Researcher: The target is a DUF6527 family protein from Burkholderiaceae, with this sequence: MRWPAWILSLLEKLLPARKLEVVEGETLPEKLPRRNLVLLQDSGENWSVGMRCPCGCGQPIELALIPEARPKWRLHVEHSRAPTLSPSIWRKEGCRSHFFLRHGRVEWVRPTDAQR

The binder is a nanobody, starting as: EVQLVESGGGLVQAGGSLRLSCAASGFTFSVIQMDWYRQAPGKQRVVVASIDKEGDPEYSNSVKGRFTISRDNAKNTVYLQMNSLKPEDTAVYYCAATDYDVTRLPGKKYWGQGTQVTVSS

Folding the sequences together gives this model.
Amino acid sequence: MRWPAWILSLLEKLLPARKLEVVEGETLPEKLPRRNLVLLQDSGENWSVGMRCPCGCGQPIELALIPEARPKWRLHVEHSRAPTLSPSIWRKEGCRSHFFLRHGRVEWVRPTDAQR
Amino acid sequence: EVQLVESGGGLVQAGGSLRLSCAASGFTFSVIQMDWYRQAPGKQRVVVASIDKEGDPEYSNSVKGRFTISRDNAKNTVYLQMNSLKPEDTAVYYCAATDYDVTRLPGKKYWGQGTQVTVSS
């Protein structure tokens, strides 16, 4: 169920920026929002962020934020609740999506290999 | 086979500098997090510097301002420039790599064999 690249690019231009929803608890919700991200907090500490894969496959993605995690992501949230994650997110299996999330928008990474 | 090989260790006087290298093979270097750890005698192995796959570094408070981590994806190599060395920096330094594949968390970690750094008074 992965959408073609031109559709994904068009959706990023036309749809509003993704927002961050905060949940207190020990685990992410079983059902993640279709478009927004969920920040899991425990006692005011950021633990992880969850999202559905933006390629259209809908597979869940969980990214660790805690300092001890390897690998670890960094989350920055603007006053509009639009999240930025670094580094990029890469699924090496399945849909093989590779993207940045910046200011609530997905920026797709093209393969560096332009020829086969 | 994934391999990490450290080099550049040695004996140096306090205030001196060393540059450690970690050459990586057996995976795509541009898509991994690289870390430098150190283990002083009788102590636990602790992280001193990290660089993510986009080249953004982080440092422990004990080395901030003195050590600089960098990576050269074309050479599959990560570096640790260590300046203003102190006797307390004496340790075996290890390079580690962690895969950023979000389908396999926690990420698989690979270790080098380590290189000795000794800082004398």
């Amino acid at each position: 169920m992965r959408w073609p690249a031109w559709i994904l690019s068009l959706l990023e231009k036309l749809l509003p920026a993704r927002k961050l929803e905060v949940v207190e608890g020990e685990t992410l919700p079983e059902k993640l929002p279709r478009r927004n991200l969920v920040l899991l907090q425990d006692s005011g500490e950021n633990w992880s962020v969850g999202m559905r894969c933006p390629c259209g496959c809908g597979q869940p993605i969980e990214l660790a934020l805690i300092p001890e995690a390897r690998p670890k992501w960094r989350l920055h949230v603007e006053h509009s609740r639009a999240p930025t994650l670094s580094p990029s997110i890469w699924r090496k299996e399945g849909c093989r999506s590779h993207f940045f999330l910046r200011h609530g928008r997905v920026e797709w990474v093209r393969p560096t290999d332009a020829q086969r | 086979e994934v391999q990490l090989v450290e080099s550049g260790g040695g004996l140096v006087q306090a205030g001196g500098s060393l540059r450690l290298s970690c050459a990586a093979s057996g995976f795509t270097f541009s898509v991994i997090q690289m870390d430098w750890y150190r283990q002083a005698p009788g102590k636990q192995r602790v992280v001193v510097a990290s660089i993510d796959k986009e080249g953004d570094p982080e440092y422990s408070n004990s080395v901030k301002g003195r050590f600089t981590i960098s990576r050269d994806n074309a050479k599959n190599t990560v570096y640790l420039q260590m300046n203003s060395l102190k006797p307390e920096d004496t340790a075996v330094y290890y390079c580690a790599a962690t895969d950023y594949d979000v389908t396999r968390l926690p990420g698989k970690k690979y270790w080098g064999q380590g290189t000795q750094v000794t800082v004398s008074s």

Where does it sit?

Modeller: On a site that includes the target's basic Arg70–Arg74 stretch and its Pro87–Glu93 loop. Numbering is sequential along each chain, without an antibody scheme. All structures and outcomes here come from computational prediction rather than measurement.

Researcher: What happens with binder lysine 53 to phenylalanine and glutamate 54 to tryptophan, in CDR2?

Modeller: Predicted binding is weaker. Both original residues rest against target Pro87 and hydrogen-bond to Ser88. The variant has no reliable placement, so I can only infer that bulky aromatics suit this polar contact poorly.

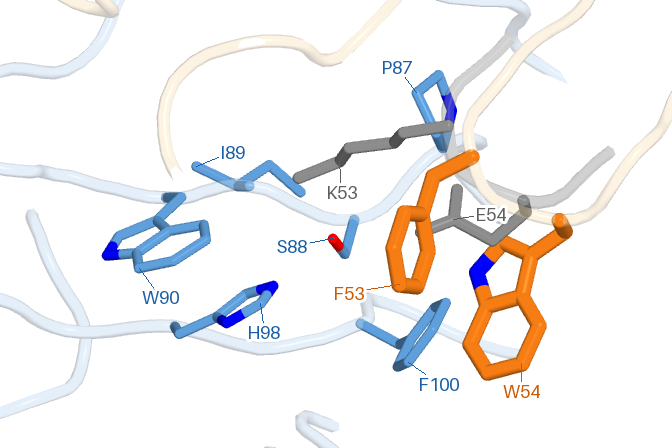
Lysine 53 to phenylalanine and glutamate 54 to tryptophan, overlaid on the earlier pose near target Pro87 and Ser88, with old side chains gray, new ones orange and target residues blue. Only one of the repeated predictions is pictured each time, with dashes for its possible hydrogen bonds; the description keeps to bonds found in a majority of the models.

Researcher: And aspartate 99 to glutamine with proline 106 to glutamate, in CDR3?

Modeller: This scores below the start. Asp99 forms a salt bridge with target Lys92, while Pro106 only grazes target Arg70. The new pose is uncertain; losing either the charge or proline's rigidity could matter.

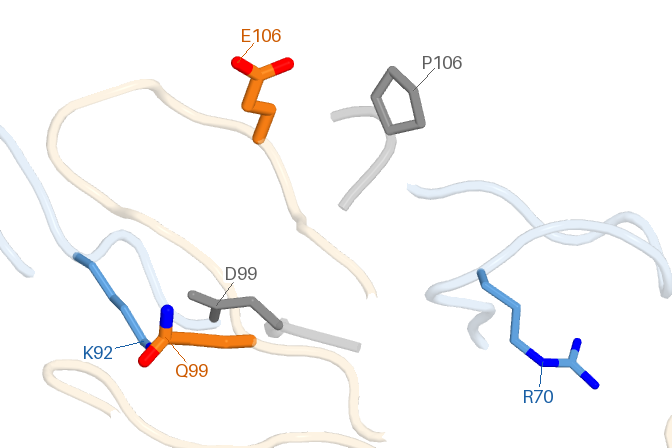
Aspartate 99 to glutamine and proline 106 to glutamate, overlaid on the earlier pose beside target Arg70 and Lys92.

Researcher: What about aspartate 99 to asparagine alone?

Modeller: It is a poorer predicted binder. Asparagine keeps the size but removes the charge facing target Lys92. That suggests the charge helps the starting design, though no dependable pose confirms it.

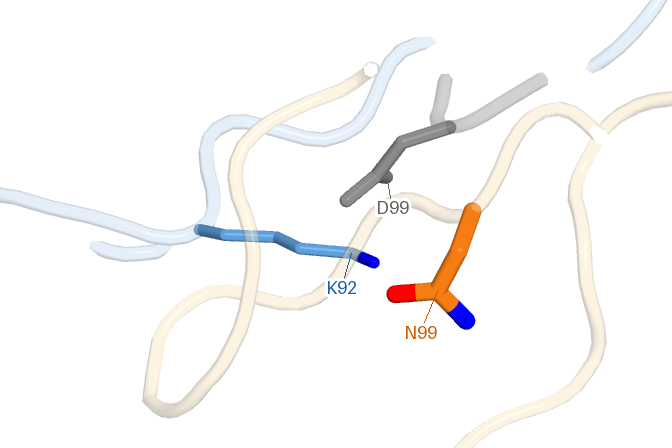
Aspartate 99 to asparagine, overlaid on the earlier pose beside target Lys92.

Researcher: Aspartate 52 to tyrosine in CDR2, with glycine 107 to proline in CDR3?

Modeller: The modelled interface deteriorates, and its geometry is uncertain. Tyrosine cannot reproduce Asp52's salt bridge to target Arg74. Proline might also disrupt Gly107's backbone hydrogen bond with target Arg70.

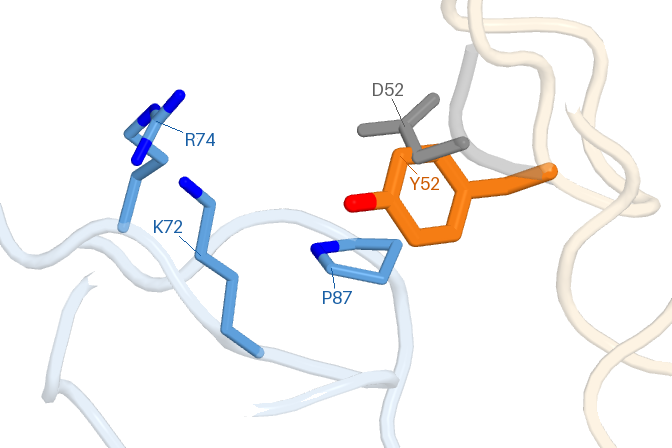
Aspartate 52 to tyrosine, near target Lys72, Arg74 and Pro87.

Researcher: How does aspartate 99 to serine fare with leucine 105 to isoleucine, also in CDR3?

Modeller: The pair is predicted to weaken binding. Serine lacks the charge that pairs with target Lys92, and isoleucine's branching may disturb Leu105's fit against target Pro71. Without a settled pose, both explanations are tentative.

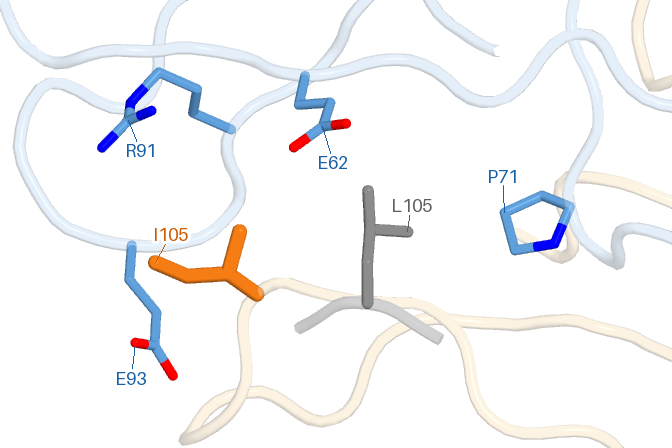
Leucine 105 to isoleucine, overlaid on the earlier pose near target Glu62, Pro71 and Arg91.

Researcher: Lysine 53 to valine, plus threonine 98 to glutamate in CDR3?

Modeller: That variant scores below the start. Valine cannot offer a side-chain hydrogen bond to target Ser88, and glutamate may be too long for Thr98's place against target Arg70 and Pro71. The new contacts are unresolved.

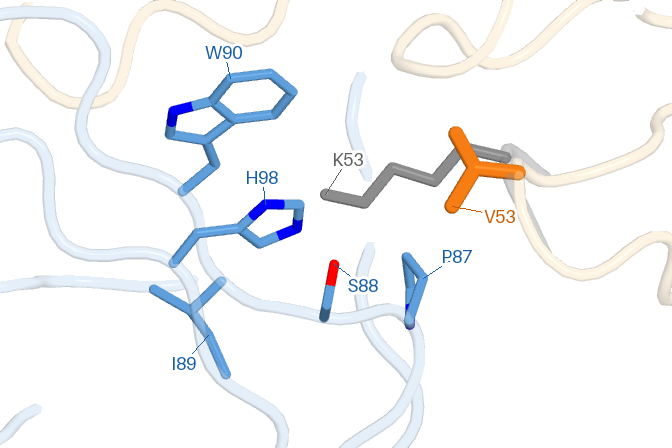
Lysine 53 to valine, overlaid on the earlier pose near target Pro87, Ser88 and Trp90.

Researcher: What does threonine 103 to serine do in CDR3?

Modeller: Predicted binding is stronger, and this becomes the working design. Thr103 leans on target Arg91, whereas serine only brushes Arg91, Lys92 and Glu93. Binder Asp101 also no longer lies close to target Glu93, so removing a methyl group may let the loop ease that repulsion.

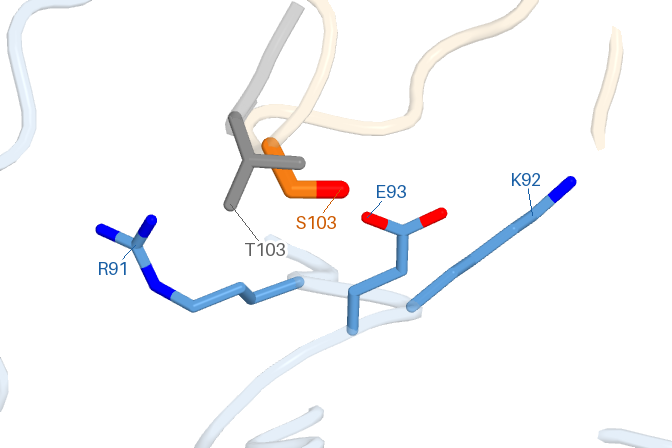
Threonine 103 to serine, beside target Arg91, Lys92 and Glu93.

Researcher: On that background, valine 31 to isoleucine in CDR1 and valine 102 to isoleucine in CDR3?

Modeller: The modelled interface improves, and both are kept. Ile31 touches target Lys92 as well as Trp90. Ile102 retains valine's backbone hydrogen bond with target Trp90 and its packing against Trp73, Ile89 and Arg91, adding packing against Ile61 and Trp90. Fuller hydrophobic contact from either mutation may explain the gain. Meanwhile, binder Tyr100 gains a hydrogen bond to target Lys72's backbone, and binder Asp99 loses its salt bridge, which is evidently dispensable here.

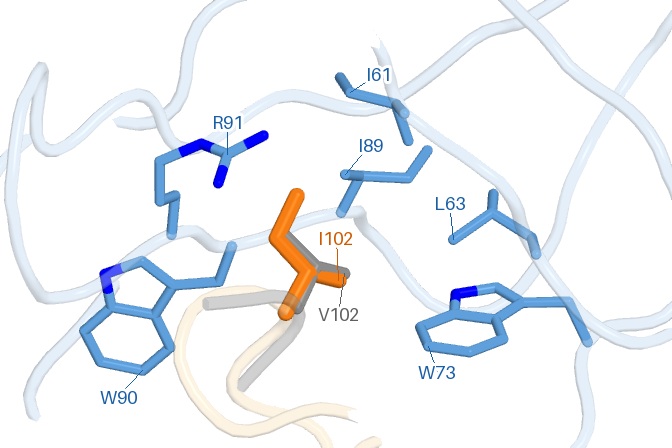
Valine 102 to isoleucine, among target Ile61, Trp73, Ile89 and Trp90.

Researcher: Glutamate 54 to serine with aspartate 99 to serine?

Modeller: This scores far below the working design, with no trustworthy pose. Asp99 now only skims target Pro71, while Glu54 hydrogen-bonds to target Ser88 and lies against Pro87 and Phe100. Serine may be too short to replace it, although the two mutations cannot be separated.

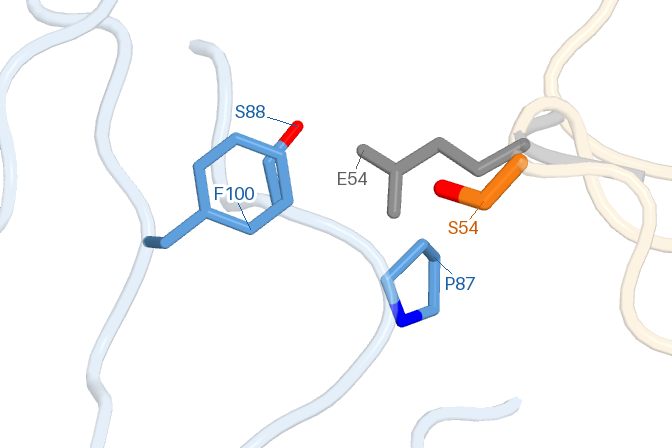
Glutamate 54 to serine, overlaid on the earlier pose near target Pro87, Ser88 and Phe100.

Researcher: And aspartate 35 to tyrosine in CDR1, with leucine 105 to methionine?

Modeller: Predicted binding is much weaker. Tyrosine removes Asp35's charge pairing with target Arg70, and flexible methionine may fit target Pro71 and Trp73 less neatly than leucine. The placement is too uncertain to check either idea.

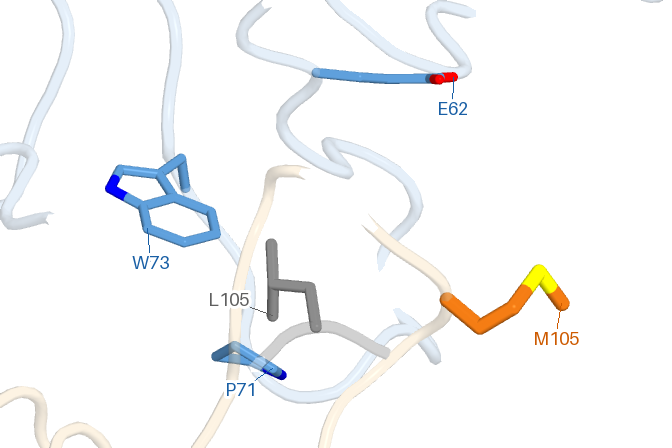
Leucine 105 to methionine, overlaid on the earlier pose near target Pro71 and Trp73.

Researcher: What about lysine 53 to asparagine and threonine 98 to serine?

Modeller: The result is a poorer predicted binder. Ser98 keeps threonine's contacts with target Arg70 and Pro71. Asn53, however, hardly reaches target Pro87 and loses the hydrogen bond to Ser88, while binder Glu54 also loses one to that serine. This points toward position 53 without isolating it.

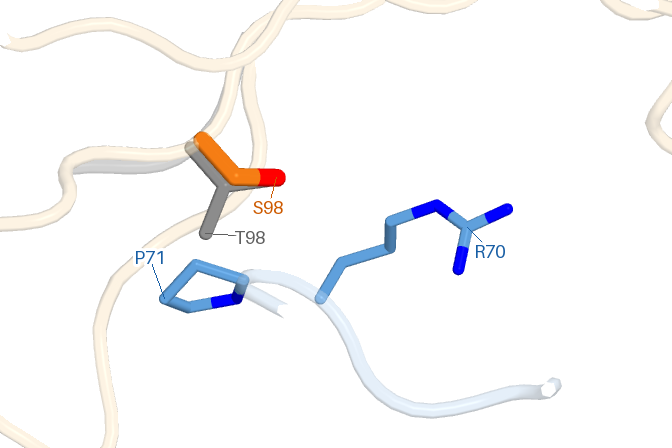
Threonine 98 to serine, beside target Arg70 and Pro71.

Researcher: Glutamine 33 to tryptophan, in CDR1?

Modeller: The modelled interface deteriorates sharply. Gln33 hydrogen-bonds to the backbone of target Lys72. Tryptophan instead lies against target Arg70 and Lys72, and binder Lys53 adds contact with target Ser88. Extra packing apparently cannot replace that well-placed amide.

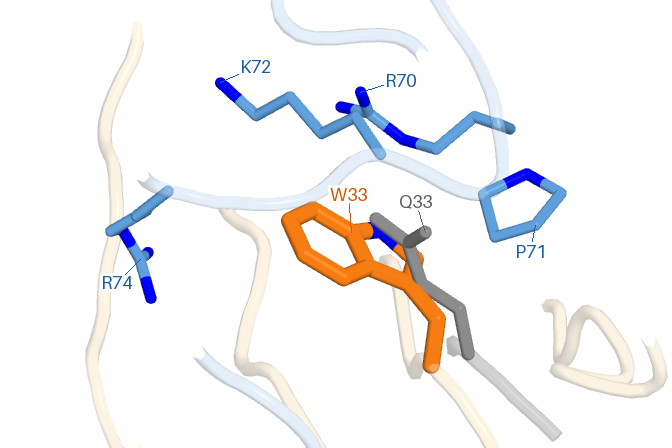
Glutamine 33 to tryptophan, near target Arg70, Pro71 and Lys72.

Researcher: Isoleucine 32 to alanine in CDR1, with lysine 109 to serine in CDR3?

Modeller: This is a better predicted binder, so both join the working design. Position 32 has no consistent target contact either way. Lys109 rests against target Arg70, which serine scarcely touches. Removing a positive charge beside arginine may help, but so might an indirect effect of alanine on CDR1.

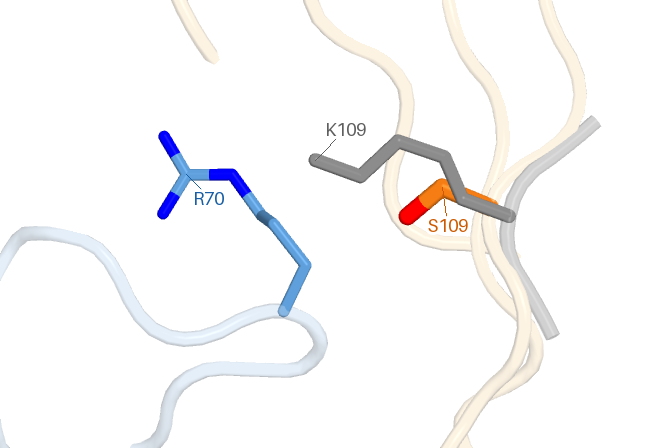
Lysine 109 to serine, beside target Arg70.

Researcher: How about glutamine 33 to threonine with threonine 98 to serine?

Modeller: Together they are predicted to weaken binding greatly, and no clear pose emerges. Threonine may be too short for Gln33's hydrogen bond to target Lys72. Ser98 preserves packing against target Arg70 and Pro71 in the earlier variant, but could still contribute.

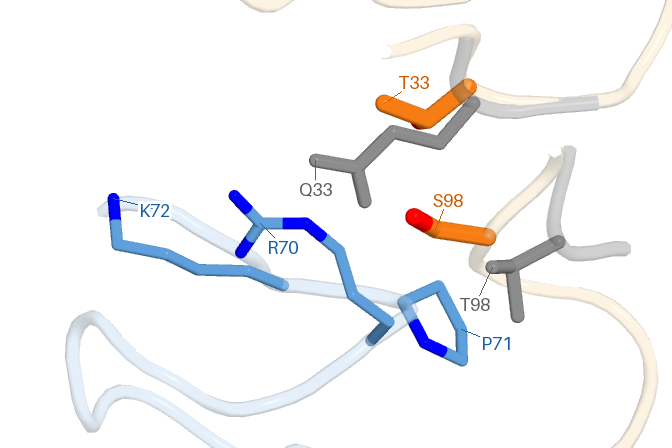
Glutamine 33 to threonine and threonine 98 to serine, overlaid on the earlier pose near target Arg70, Pro71 and Lys72.

Researcher: Glutamate 54 to tryptophan with glycine 107 to glutamate?

Modeller: It scores far below the working design. Tryptophan removes the carboxylate facing target Ser88. Gly107 now only grazes target Arg70 and Pro71, though adding a side chain could strain the loop. Neither new residue can be placed reliably.

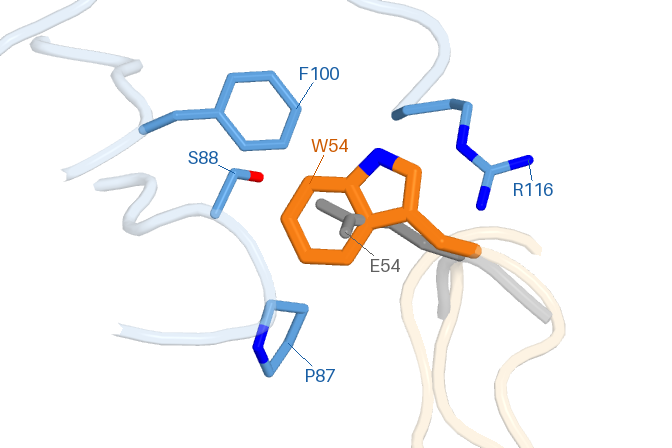
Glutamate 54 to tryptophan, overlaid on the earlier pose near target Pro87, Ser88 and Phe100.

Researcher: And glutamate 54 to isoleucine by itself?

Modeller: Predicted binding is far weaker. Isoleucine still touches target Pro87 but loses contact with Phe100 and the hydrogen bonds to Ser88. Binder Tyr100 also loses its bond to target Lys72. Salt bridges from binder Asp99 and Arg104 to target Lys92 and Glu93 return without compensating, suggesting that glutamate's hydrogen bonding matters more.

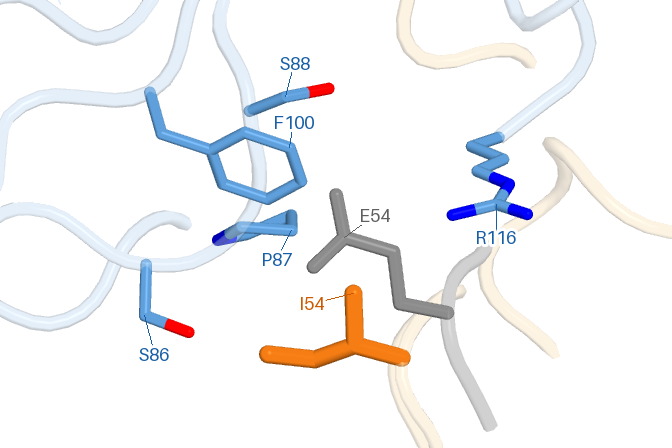
Glutamate 54 to isoleucine, near target Pro87, Ser88 and Phe100.

Researcher: Which design comes out best overall?

Modeller: The one combining valine 31 to isoleucine, isoleucine 32 to alanine, valine 102 to isoleucine, threonine 103 to serine and lysine 109 to serine. It is a far better predicted binder than the start, with a confidently modelled interface. Its sequence is: EVQLVESGGGLVQAGGSLRLSCAASGFTFSIAQMDWYRQAPGKQRVVVASIDKEGDPEYSNSVKGRFTISRDNAKNTVYLQMNSLKPEDTAVYYCAATDYDISRLPGKSYWGQGTQVTVSS

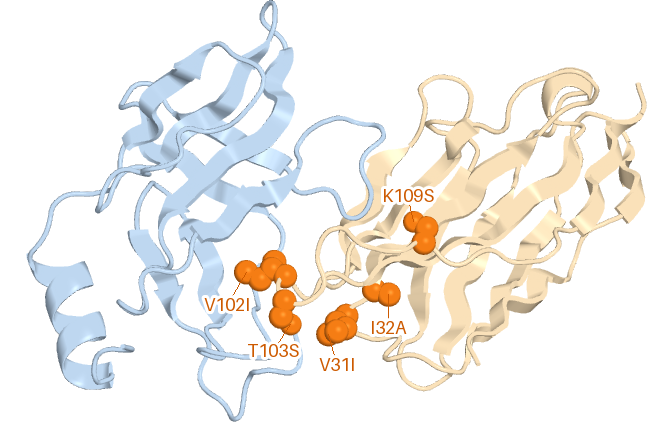
The final complex, with the target pale blue, the binder pale orange and side chains that differ from the start as orange spheres.

Researcher: So what does this target want from a binder?

Modeller: The predictions favor acidic residues facing its basic stretch: binder Asp35 against target Arg70, and binder Asp52, Asp56 and Glu58 around target Arg74. They also favor polar side chains with enough reach, particularly binder Gln33 to target Lys72's backbone and binder Glu54, alongside Lys53, to target Ser88.

Hydrophobic packing comes from binder Tyr100 and Leu105 against target Pro71 and Trp73, binder Ile31 against target Trp90, and binder Ile102 among target Ile61, Trp73 and Ile89. Small side chains suit binder position 103, and possibly 32 and 109, which only change together.

The clearest thing to avoid is trading the hydrogen bonds at binder positions 33 and 54 for hydrophobic bulk. Variants with tyrosine at 35 or 52, or without Lys53, also fare worse in the predictions, although each carries another mutation that may share the blame.